# Side-chain changes in a minibinder against an RHS repeat-associated core domain protein

The target, from a gammaproteobacterial RHS repeat-associated core domain protein: MASSAANATHITYQGIDSKTGKPYIGYASMQGNKTGAEVLKYRYGGDYSRFAGGAPEVLYTGHGQAGKDTARGLEQLRFEQLGKLEGTANKQNPVGVGNARNKEYIAAADSHLEKQSLSKSTSGPLCNCKPTK

The starting 69-residue minibinder: PSPDFYDLYPRIKDEVVENGLPGFDPSPGAFRAFVEEYRRRNRVTLPLSDADMEALRRMIAEAMRRAAQ

Co-folded model of the target and the binder:
Amino acid sequence: MASSAANATHITYQGIDSKTGKPYIGYASMQGNKTGAEVLKYRYGGDYSRFAGGAPEVLYTGHGQAGKDTARGLEQLRFEQLGKLEGTANKQNPVGVGNARNKEYIAAADSHLEKQSLSKSTSGPLCNCKPTK
Amino acid sequence: PSPDFYDLYPRIKDEVVENGLPGFDPSPGAFRAFVEEYRRRNRVTLPLSDADMEALRRMIAEAMRRAAQ
Repeated sequence: MASSAANATHITYQGIDSKTGKPYIGYASMQGNKTGAEVLKYRYGGDYSRFAGGAPEVLYTGHGQAGKDTARGLEQLRFEQLGKLEGTANKQNPVGVGNARNKEYIAAADSHLEKQSLSKSTSGPLCNCKPTK
Repeated sequence: PSPDFYDLYPRIKDEVVENGLPGFDPSPGAFRAFVEEYRRRNRVTLPLSDADMEALRRMIAEAMRRAAQ
């Protein structure tokens, strides 16, 4: 049995929903070692009309199970930062407390964000956002 | 199939297949009960027709078979 997470590229992405004007936060994956743009194209087939202004922004790209955990955790944390269902165009809570890996996803995302805040070199485009509420 | 449907499938696949729920029952009634509970837990607001529910069930059952191989 092959694990799909172990040999996949995982992304967290954000766009502006064209119908509501609210942010949409998402997760996608694709087998193999792929770029964020390739994963988005696999998910949407190149049709980004759902989003204002074209392809959404890739906030995180990671590989393997660790990449999945981080991407899913970032999806949930960013969703909360944007105001949950009220503040987003999302139609579901991405990772609920009933998800068996909820704690692993959140811990991986927290670790990733802490590593970004401790970076001593050039800062990346992703902001240093840490949920505290 | 709408984009909303394809937002839902990966999350349910995550909980059923990726988290390794041994003995998960993909029969129509048991699957509907699971999805209804999932919808409550995650505050899913998108509507699901009976056709969407069956399509989701078939995709999840196929994913379970692939993971077992």

Every complex described here was modeled, and every binding outcome was predicted from those models rather than measured.

The site combined a basic patch on the target (Arg43, Arg50, Lys68 and Arg72) with a loop running from Lys91 to Arg101 and the nearby Tyr105. The binder's first helix presented Asp4, Asp7, Asp14 and Glu18 to the basic residues, while its second helix and the loop after it lay along the target loop.

## Step 1: aspartate 14 to asparagine

With asparagine at position 14 of the first helix, the design was predicted to bind far worse than the start. Asp14 had formed salt bridges with target Lys68 and Arg72 and a hydrogen bond to Tyr105. The variant could not be placed reliably, but since asparagine is similar in size, the lost negative charge was the likely cause.

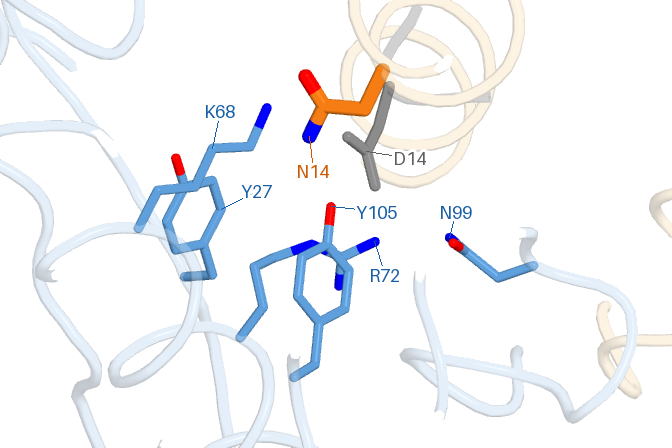
Aspartate 14 to asparagine, overlaid on the earlier pose, with the old side chain gray, the new one orange and target residues, including Lys68, Arg72 and Tyr105, blue. Only one of the repeated predictions is pictured each time, with dashes for its possible hydrogen bonds; the discussion ignores those that don't recur across predictions.

## Step 2: leucine 8 to phenylalanine, glutamate 15 to arginine

Introducing Phe8 and Arg15 into the first helix gave a poorer predicted binder. Leu8 had grazed target Gln92, and Glu15 had rested against Asn99. The new binding mode was uncertain, and either added bulk or a positive charge near a basic surface may have been responsible.

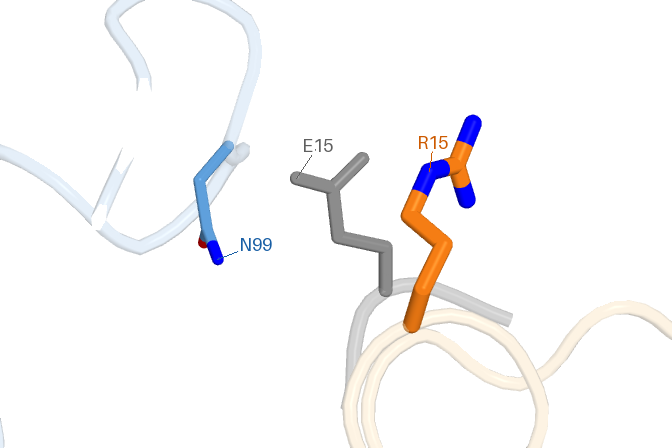
Glutamate 15 to arginine, beside target Asn99.

## Step 3: arginine 11 to asparagine, glutamate 15 to glutamine, asparagine 19 to alanine, tyrosine 38 to phenylalanine

These four mutations were expected to make a weaker binder, and no dependable complex emerged. They altered side chains that had met target Glu75 (a salt bridge from Arg11), Asn99 (packing from Glu15, a hydrogen bond from Asn19) and Gln92 (a hydrogen bond from Tyr38, in the second helix). Their effects could not be separated.

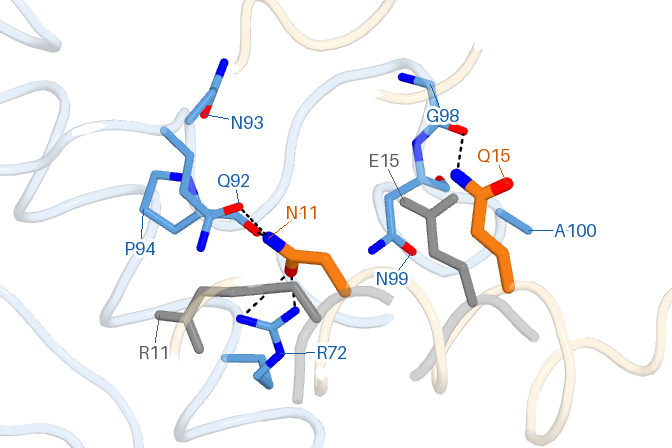
Arginine 11 to asparagine and glutamate 15 to glutamine, near target Arg72, Gln92 and Asn99.

## Step 4: arginine 11 to asparagine, asparagine 19 to alanine

The variant with only Asn11 and Ala19 was predicted to bind far worse than the start, and its placement was unresolved. Removing Arg11 might have eased repulsion from target Arg72, but evidently not enough to offset giving up both the Glu75 salt bridge and Asn19's contacts with target Asn99 and Arg101.

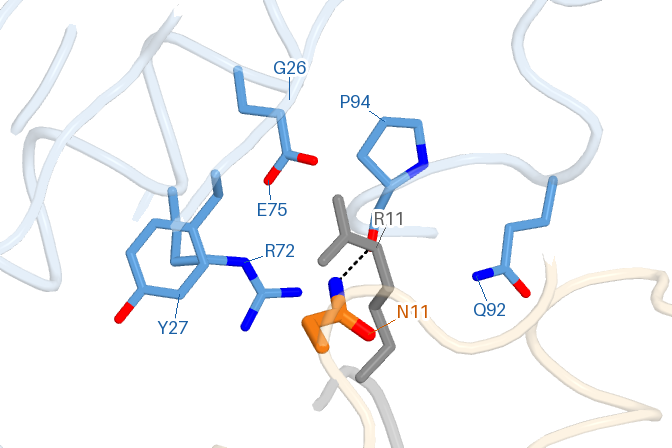
Arginine 11 to asparagine, with target Arg72, Glu75 and Gln92.

## Step 5: asparagine 19 to glutamine, valine 44 to alanine

Gln19 and Ala44 together gave a far better predicted binder, which became the current lead. Gln19 kept the hydrogen bond to target Asn99 and the packing against Arg101, and added a hydrogen bond to Tyr105, plausibly through its longer reach. In the binder loop, Val44 had packed against target Gln92, whereas Ala44 only brushed Lys91 and Gln92. The added bond offered the simpler explanation, though neither mutation was tested alone.

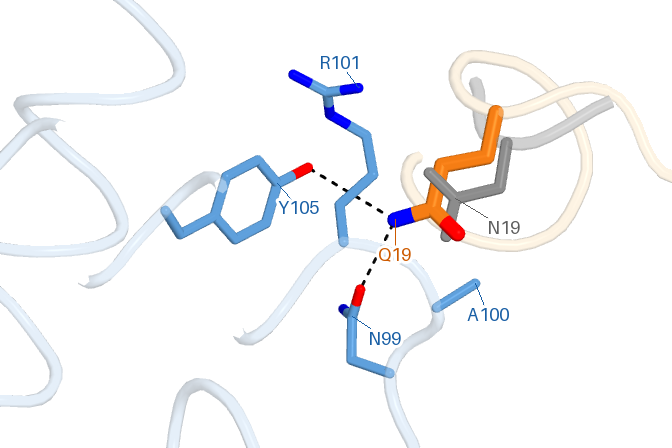
Asparagine 19 to glutamine, with target Asn99, Arg101 and Tyr105.

## Step 6: glutamine 19 to methionine

With methionine at position 19, the design was expected to be a much weaker binder than the current lead. Met19 lay against target Asn99, Ala100 and Arg101 but lacked glutamine's hydrogen bonds to Asn99 and Tyr105. Binder Asp14 also lost a hydrogen bond to Asn99, while Ala44 gained packing against target Gln92. The position appeared to need polar bonding as well as length.

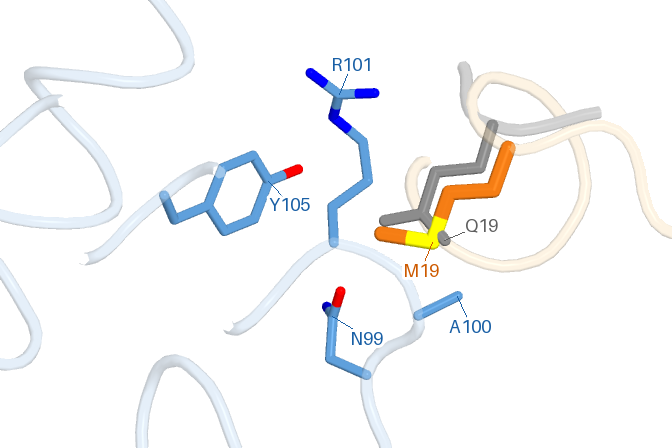
Glutamine 19 to methionine, among target Asn99, Ala100, Arg101 and Tyr105.

## Step 7: arginine 43 to tyrosine

Tyrosine at position 43 of the binder loop produced a far poorer predicted binder, with no well-defined pose. The arginine had simply leaned on target Leu85, a contact that did not explain so large an effect.

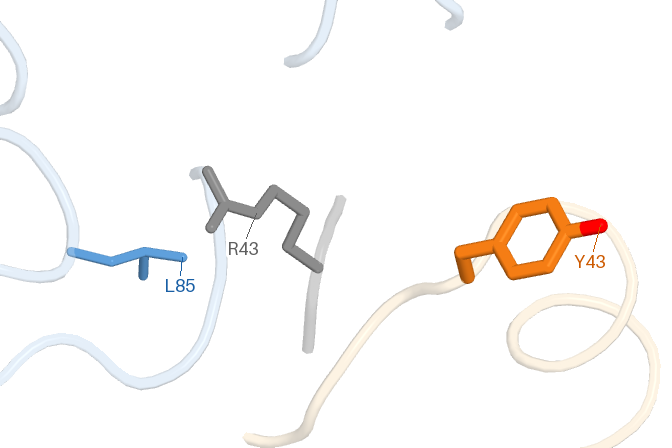
Binder arginine 43 to tyrosine, overlaid on the earlier pose beside target Leu85.

## Step 8: leucine 8 to tyrosine, glutamate 15 to arginine

The design carrying Tyr8 and Arg15 was predicted to bind much worse. What became of the original contacts with target Gln92 and Asn99 could not be established. As in step 2, an aromatic ring accompanied a charge reversal, so neither could be blamed individually.

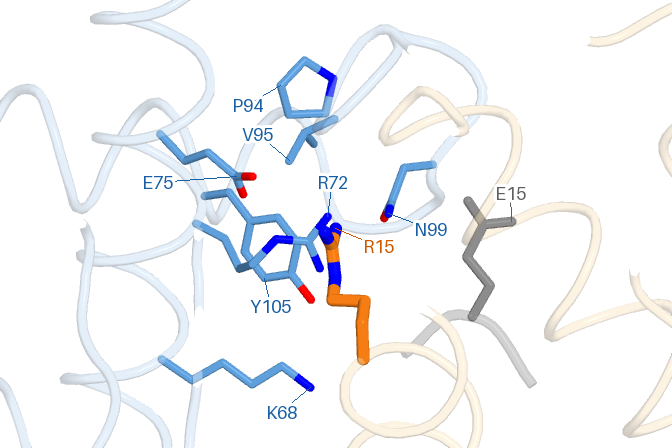
Glutamate 15 to arginine, overlaid on the earlier pose near target Lys68, Arg72 and Asn99.

## Step 9: glutamate 15 to isoleucine, glutamine 19 to arginine

A much weaker binder was expected with Ile15 and Arg19, and the modeled arrangement was unreliable. Both original residues had touched target Asn99. Arginine may have disrupted Gln19's hydrogen bonds while bringing a like charge close to target Arg101.

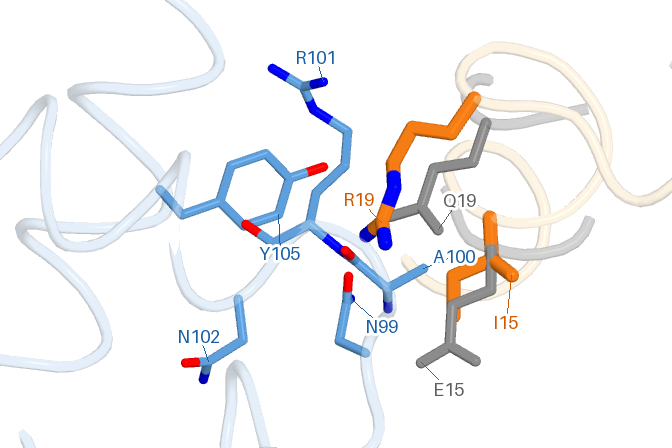
Glutamine 19 to arginine and glutamate 15 to isoleucine, overlaid on the earlier pose near target Asn99, Arg101 and Tyr105.

## Step 10: arginine 41 to glutamate, leucine 46 to arginine

Glu41 with Arg46 made a far poorer predicted binder that had no clear docking position. Arg41, in the second helix, had hydrogen-bonded to the backbone of target Gly98, and Leu46, in the loop, had packed against Lys91. Glutamate could not replace arginine as a hydrogen-bond donor, and Arg46 may have repelled that lysine.

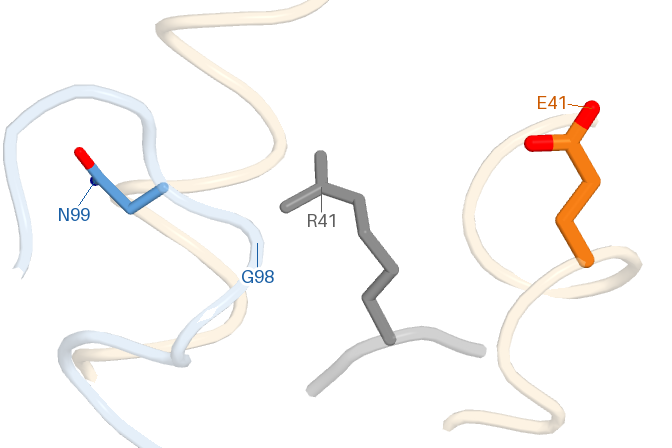
Arginine 41 to glutamate, overlaid on the earlier pose beside target Gly98 and Asn99.

## Step 11: tyrosine 6 to arginine, leucine 46 to asparagine

With Arg6 and Asn46, the design was predicted to bind far worse. Tyr6, in the first helix, had scarcely touched target Arg43; Arg6 packed against it and hydrogen-bonded to its backbone, but brought like charges together. Asn46 still met target Lys91, and Asp14 gained packing against Lys68. However, binder Asp7 and Tyr38 lost their hydrogen bonds to target Gln92, and binder Arg43 left Leu85. Repulsion and these losses probably outweighed the new contacts.

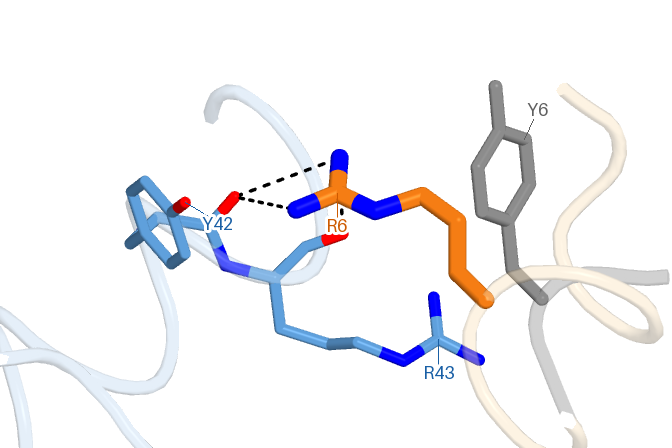
Tyrosine 6 to arginine, with target Tyr42 and Arg43.

## Step 12: arginine 11 to valine, glutamine 19 to phenylalanine

The hydrophobic pair Val11 and Phe19 was expected to give a much weaker binder. No trustworthy pose was obtained, but these side chains could not reproduce Arg11's salt bridge to target Glu75 or Gln19's hydrogen bonds to Asn99 and Tyr105.

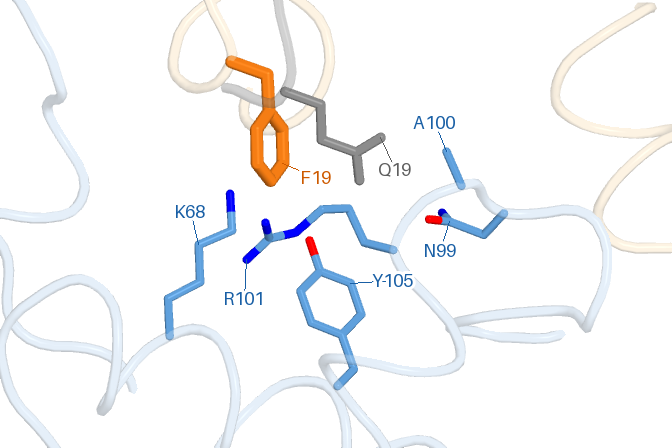
Glutamine 19 to phenylalanine, near target Asn99, Arg101 and Tyr105.

## Step 13: tyrosine 9 to phenylalanine, glutamine 19 to aspartate, alanine 44 to valine, aspartate 52 to glutamate

This combination was a far poorer predicted binder, of uncertain orientation. Binder Tyr9 and Asp52 had made no consistent target contact, and Val44 restored the starting residue. Asp19, shorter than glutamine and unable to donate side-chain hydrogen bonds, was a plausible but unproven cause.

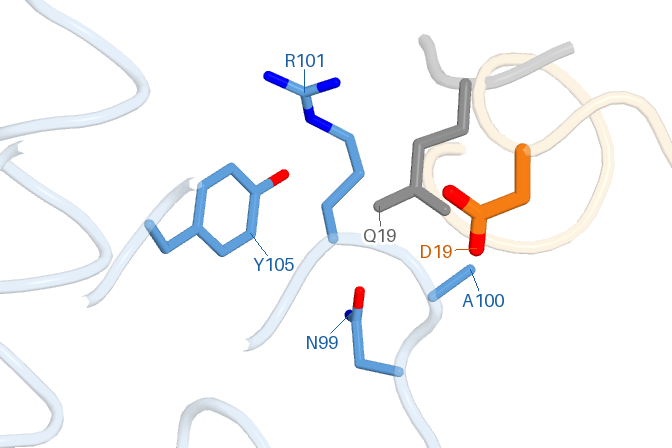
Glutamine 19 to aspartate, near target Asn99, Arg101 and Tyr105.

## Step 14: glutamate 15 to aspartate, glutamine 19 to asparagine, tyrosine 38 to glutamate, leucine 46 to phenylalanine

The variant with these four mutations was predicted to bind worse. Asp15 hydrogen-bonded to target Asn99, Asn19 bonded to Lys68 in place of Asn99 while keeping Tyr105, and Phe46 reached Gln92 as well as Lys91. Against this, Glu38 lost the tyrosine's bond to target Gln92, and links from binder Asp7 to Gln92, Asp14 to Asn99 and Glu18 to Lys68 disappeared. The local gains apparently did not cover the wider losses.

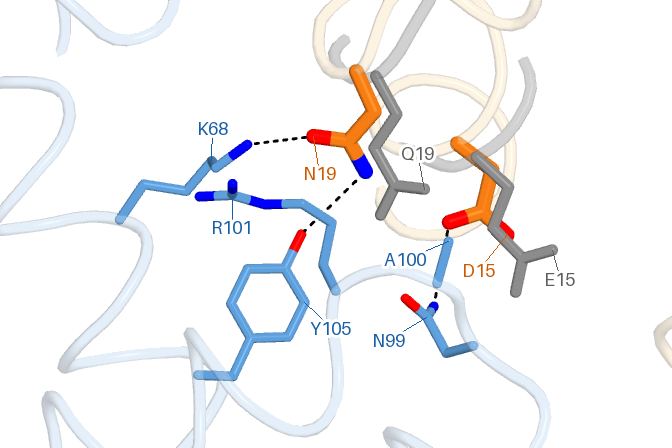
Glutamine 19 to asparagine and glutamate 15 to aspartate, with target Lys68, Asn99 and Tyr105.

## Step 15: phenylalanine 34 to tyrosine

Tyrosine at position 34 of the second helix gave a better predicted binder, which replaced the step 5 design as the current lead. Neither ring made lasting contact with the target. Elsewhere, binder Ala44 gained packing against target Gln92, while packing from Glu15 to Asn99 and Arg41 to Gly98 was lost, as was a hydrogen bond from Thr45 to the Lys91 backbone. These shifts did not explain the gain, which may have been indirect.

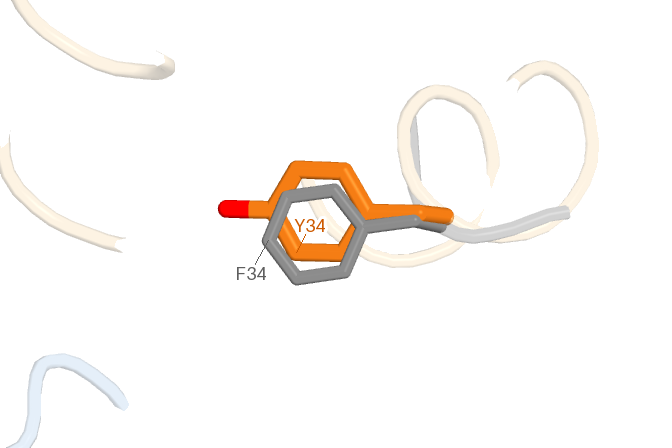
Phenylalanine 34 to tyrosine, with no target residue near enough to be drawn.

## Step 16: aspartate 7 to serine, leucine 8 to phenylalanine, aspartate 14 to serine, leucine 46 to tyrosine

A far weaker binder was expected from this set, and no convincing complex formed. The serines removed the charges that had paired Asp7 with target Arg43 and Arg50, and Asp14 with Lys68 and Arg72. That loss echoed step 1, although the rings introduced near target Lys91 and Gln92 may also have contributed.

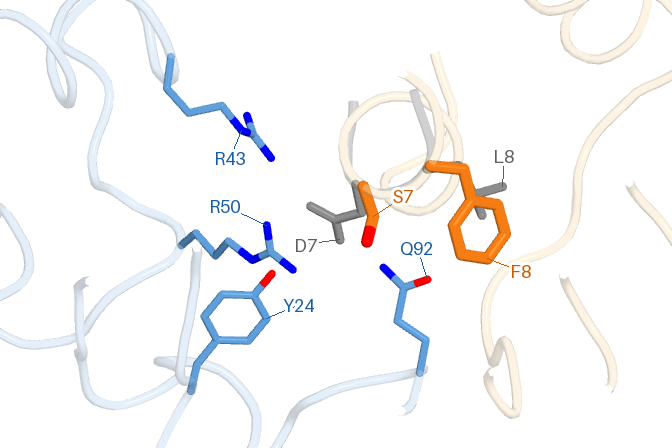
Aspartate 7 to serine and leucine 8 to phenylalanine, overlaid on the earlier pose with target Tyr24, Arg43, Arg50 and Gln92.

## Step 17: lysine 13 to tyrosine, arginine 41 to leucine, aspartate 52 to glutamate, alanine 55 to leucine

This design was predicted to bind better, and all four mutations passed into the current lead. Tyr13, like the lysine, only skimmed target Ser4. Leu41 stayed lightly in touch with Gly98 but not Asn99, and Glu52 and Leu55, in the third helix, had no stable target contacts. Elsewhere, binder Arg11 packed against target Gln92, Glu15 regained Asn99, and Glu18 hydrogen-bonded to the Ala5 backbone. Shedding positive charge may have suited the basic site, but no single mutation could be credited.

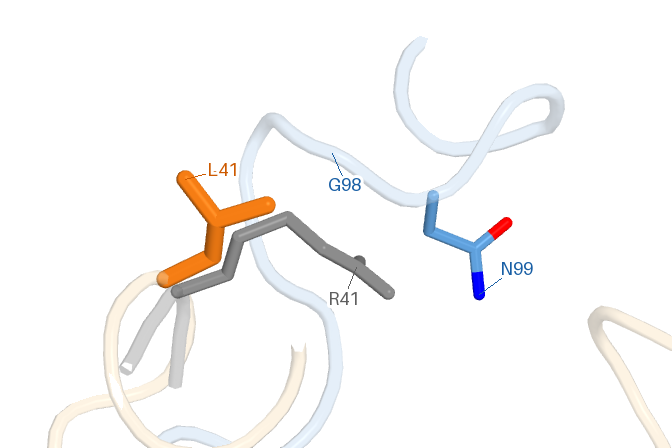
Arginine 41 to leucine, beside target Gly98 and Asn99.

## Step 18: leucine 8 to asparagine, glutamate 15 to tyrosine, leucine 46 to tryptophan, glutamine 69 to tyrosine

Together these mutations made a much poorer predicted binder, whose position on the target remained doubtful. Leu46 had fitted against target Lys91 and Gln92, and Glu15 against Asn99, so large rings may have crowded the target loop. Binder Leu8 had been at the margin of the interface and Gln69 outside it.

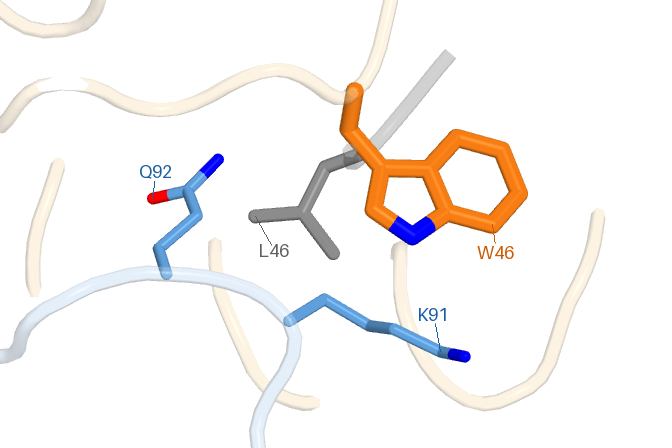
Leucine 46 to tryptophan, with target Lys91 and Gln92.

## The final design and what the target favored

The best predicted binder came from step 17: PSPDFYDLYPRIYDEVVEQGLPGFDPSPGAFRAYVEEYRRLNRATLPLSDAEMELLRRMIAEAMRRAAQ

It carried Gln19 and Ala44 from step 5, Tyr34 from step 15, and Tyr13, Leu41, Glu52 and Leu55 from step 17. Its interface was modeled with confidence, and it was predicted to bind far better than the start.

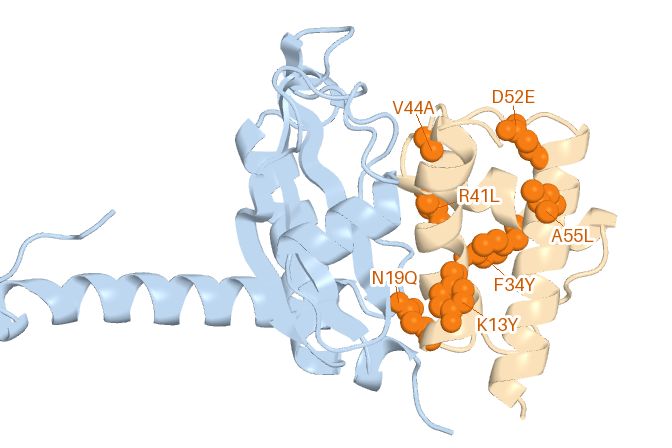
The final complex, with the target pale blue, the binder pale orange and side chains that differ from the start as orange spheres.

The predictions favored an acidic face on the first helix, with Asp7 against target Arg43 and Arg50, Asp14 against Lys68 and Arg72, and Asp4 against Lys91. Of these, only Asp14 was tested alone. They also favored keeping Arg11 opposite target Glu75, and a long, neutral amide at position 19 to hydrogen-bond with Asn99 and Tyr105.

Along the target loop, the preferred designs kept Glu15 against Asn99, Tyr38 bonded to Gln92 and Leu46 against Lys91 and Gln92. In the final model, the backbones of binder Asn42 and Thr45 paired with target Asn93 and Lys91, and binder Arg43 packed against Leu85 and formed a salt bridge with Glu86.

The predictions argued against neutralizing Asp14, placing methionine at position 19 or replacing binder Arg43 with tyrosine. Less certainly, because the mutations came in groups, they disfavored arginine at positions 6, 15, 19 and 46 and aromatic rings at 8, 15, 19 and 46. They did reward some changes at or beyond the edge of the interface that left its central polar contacts intact.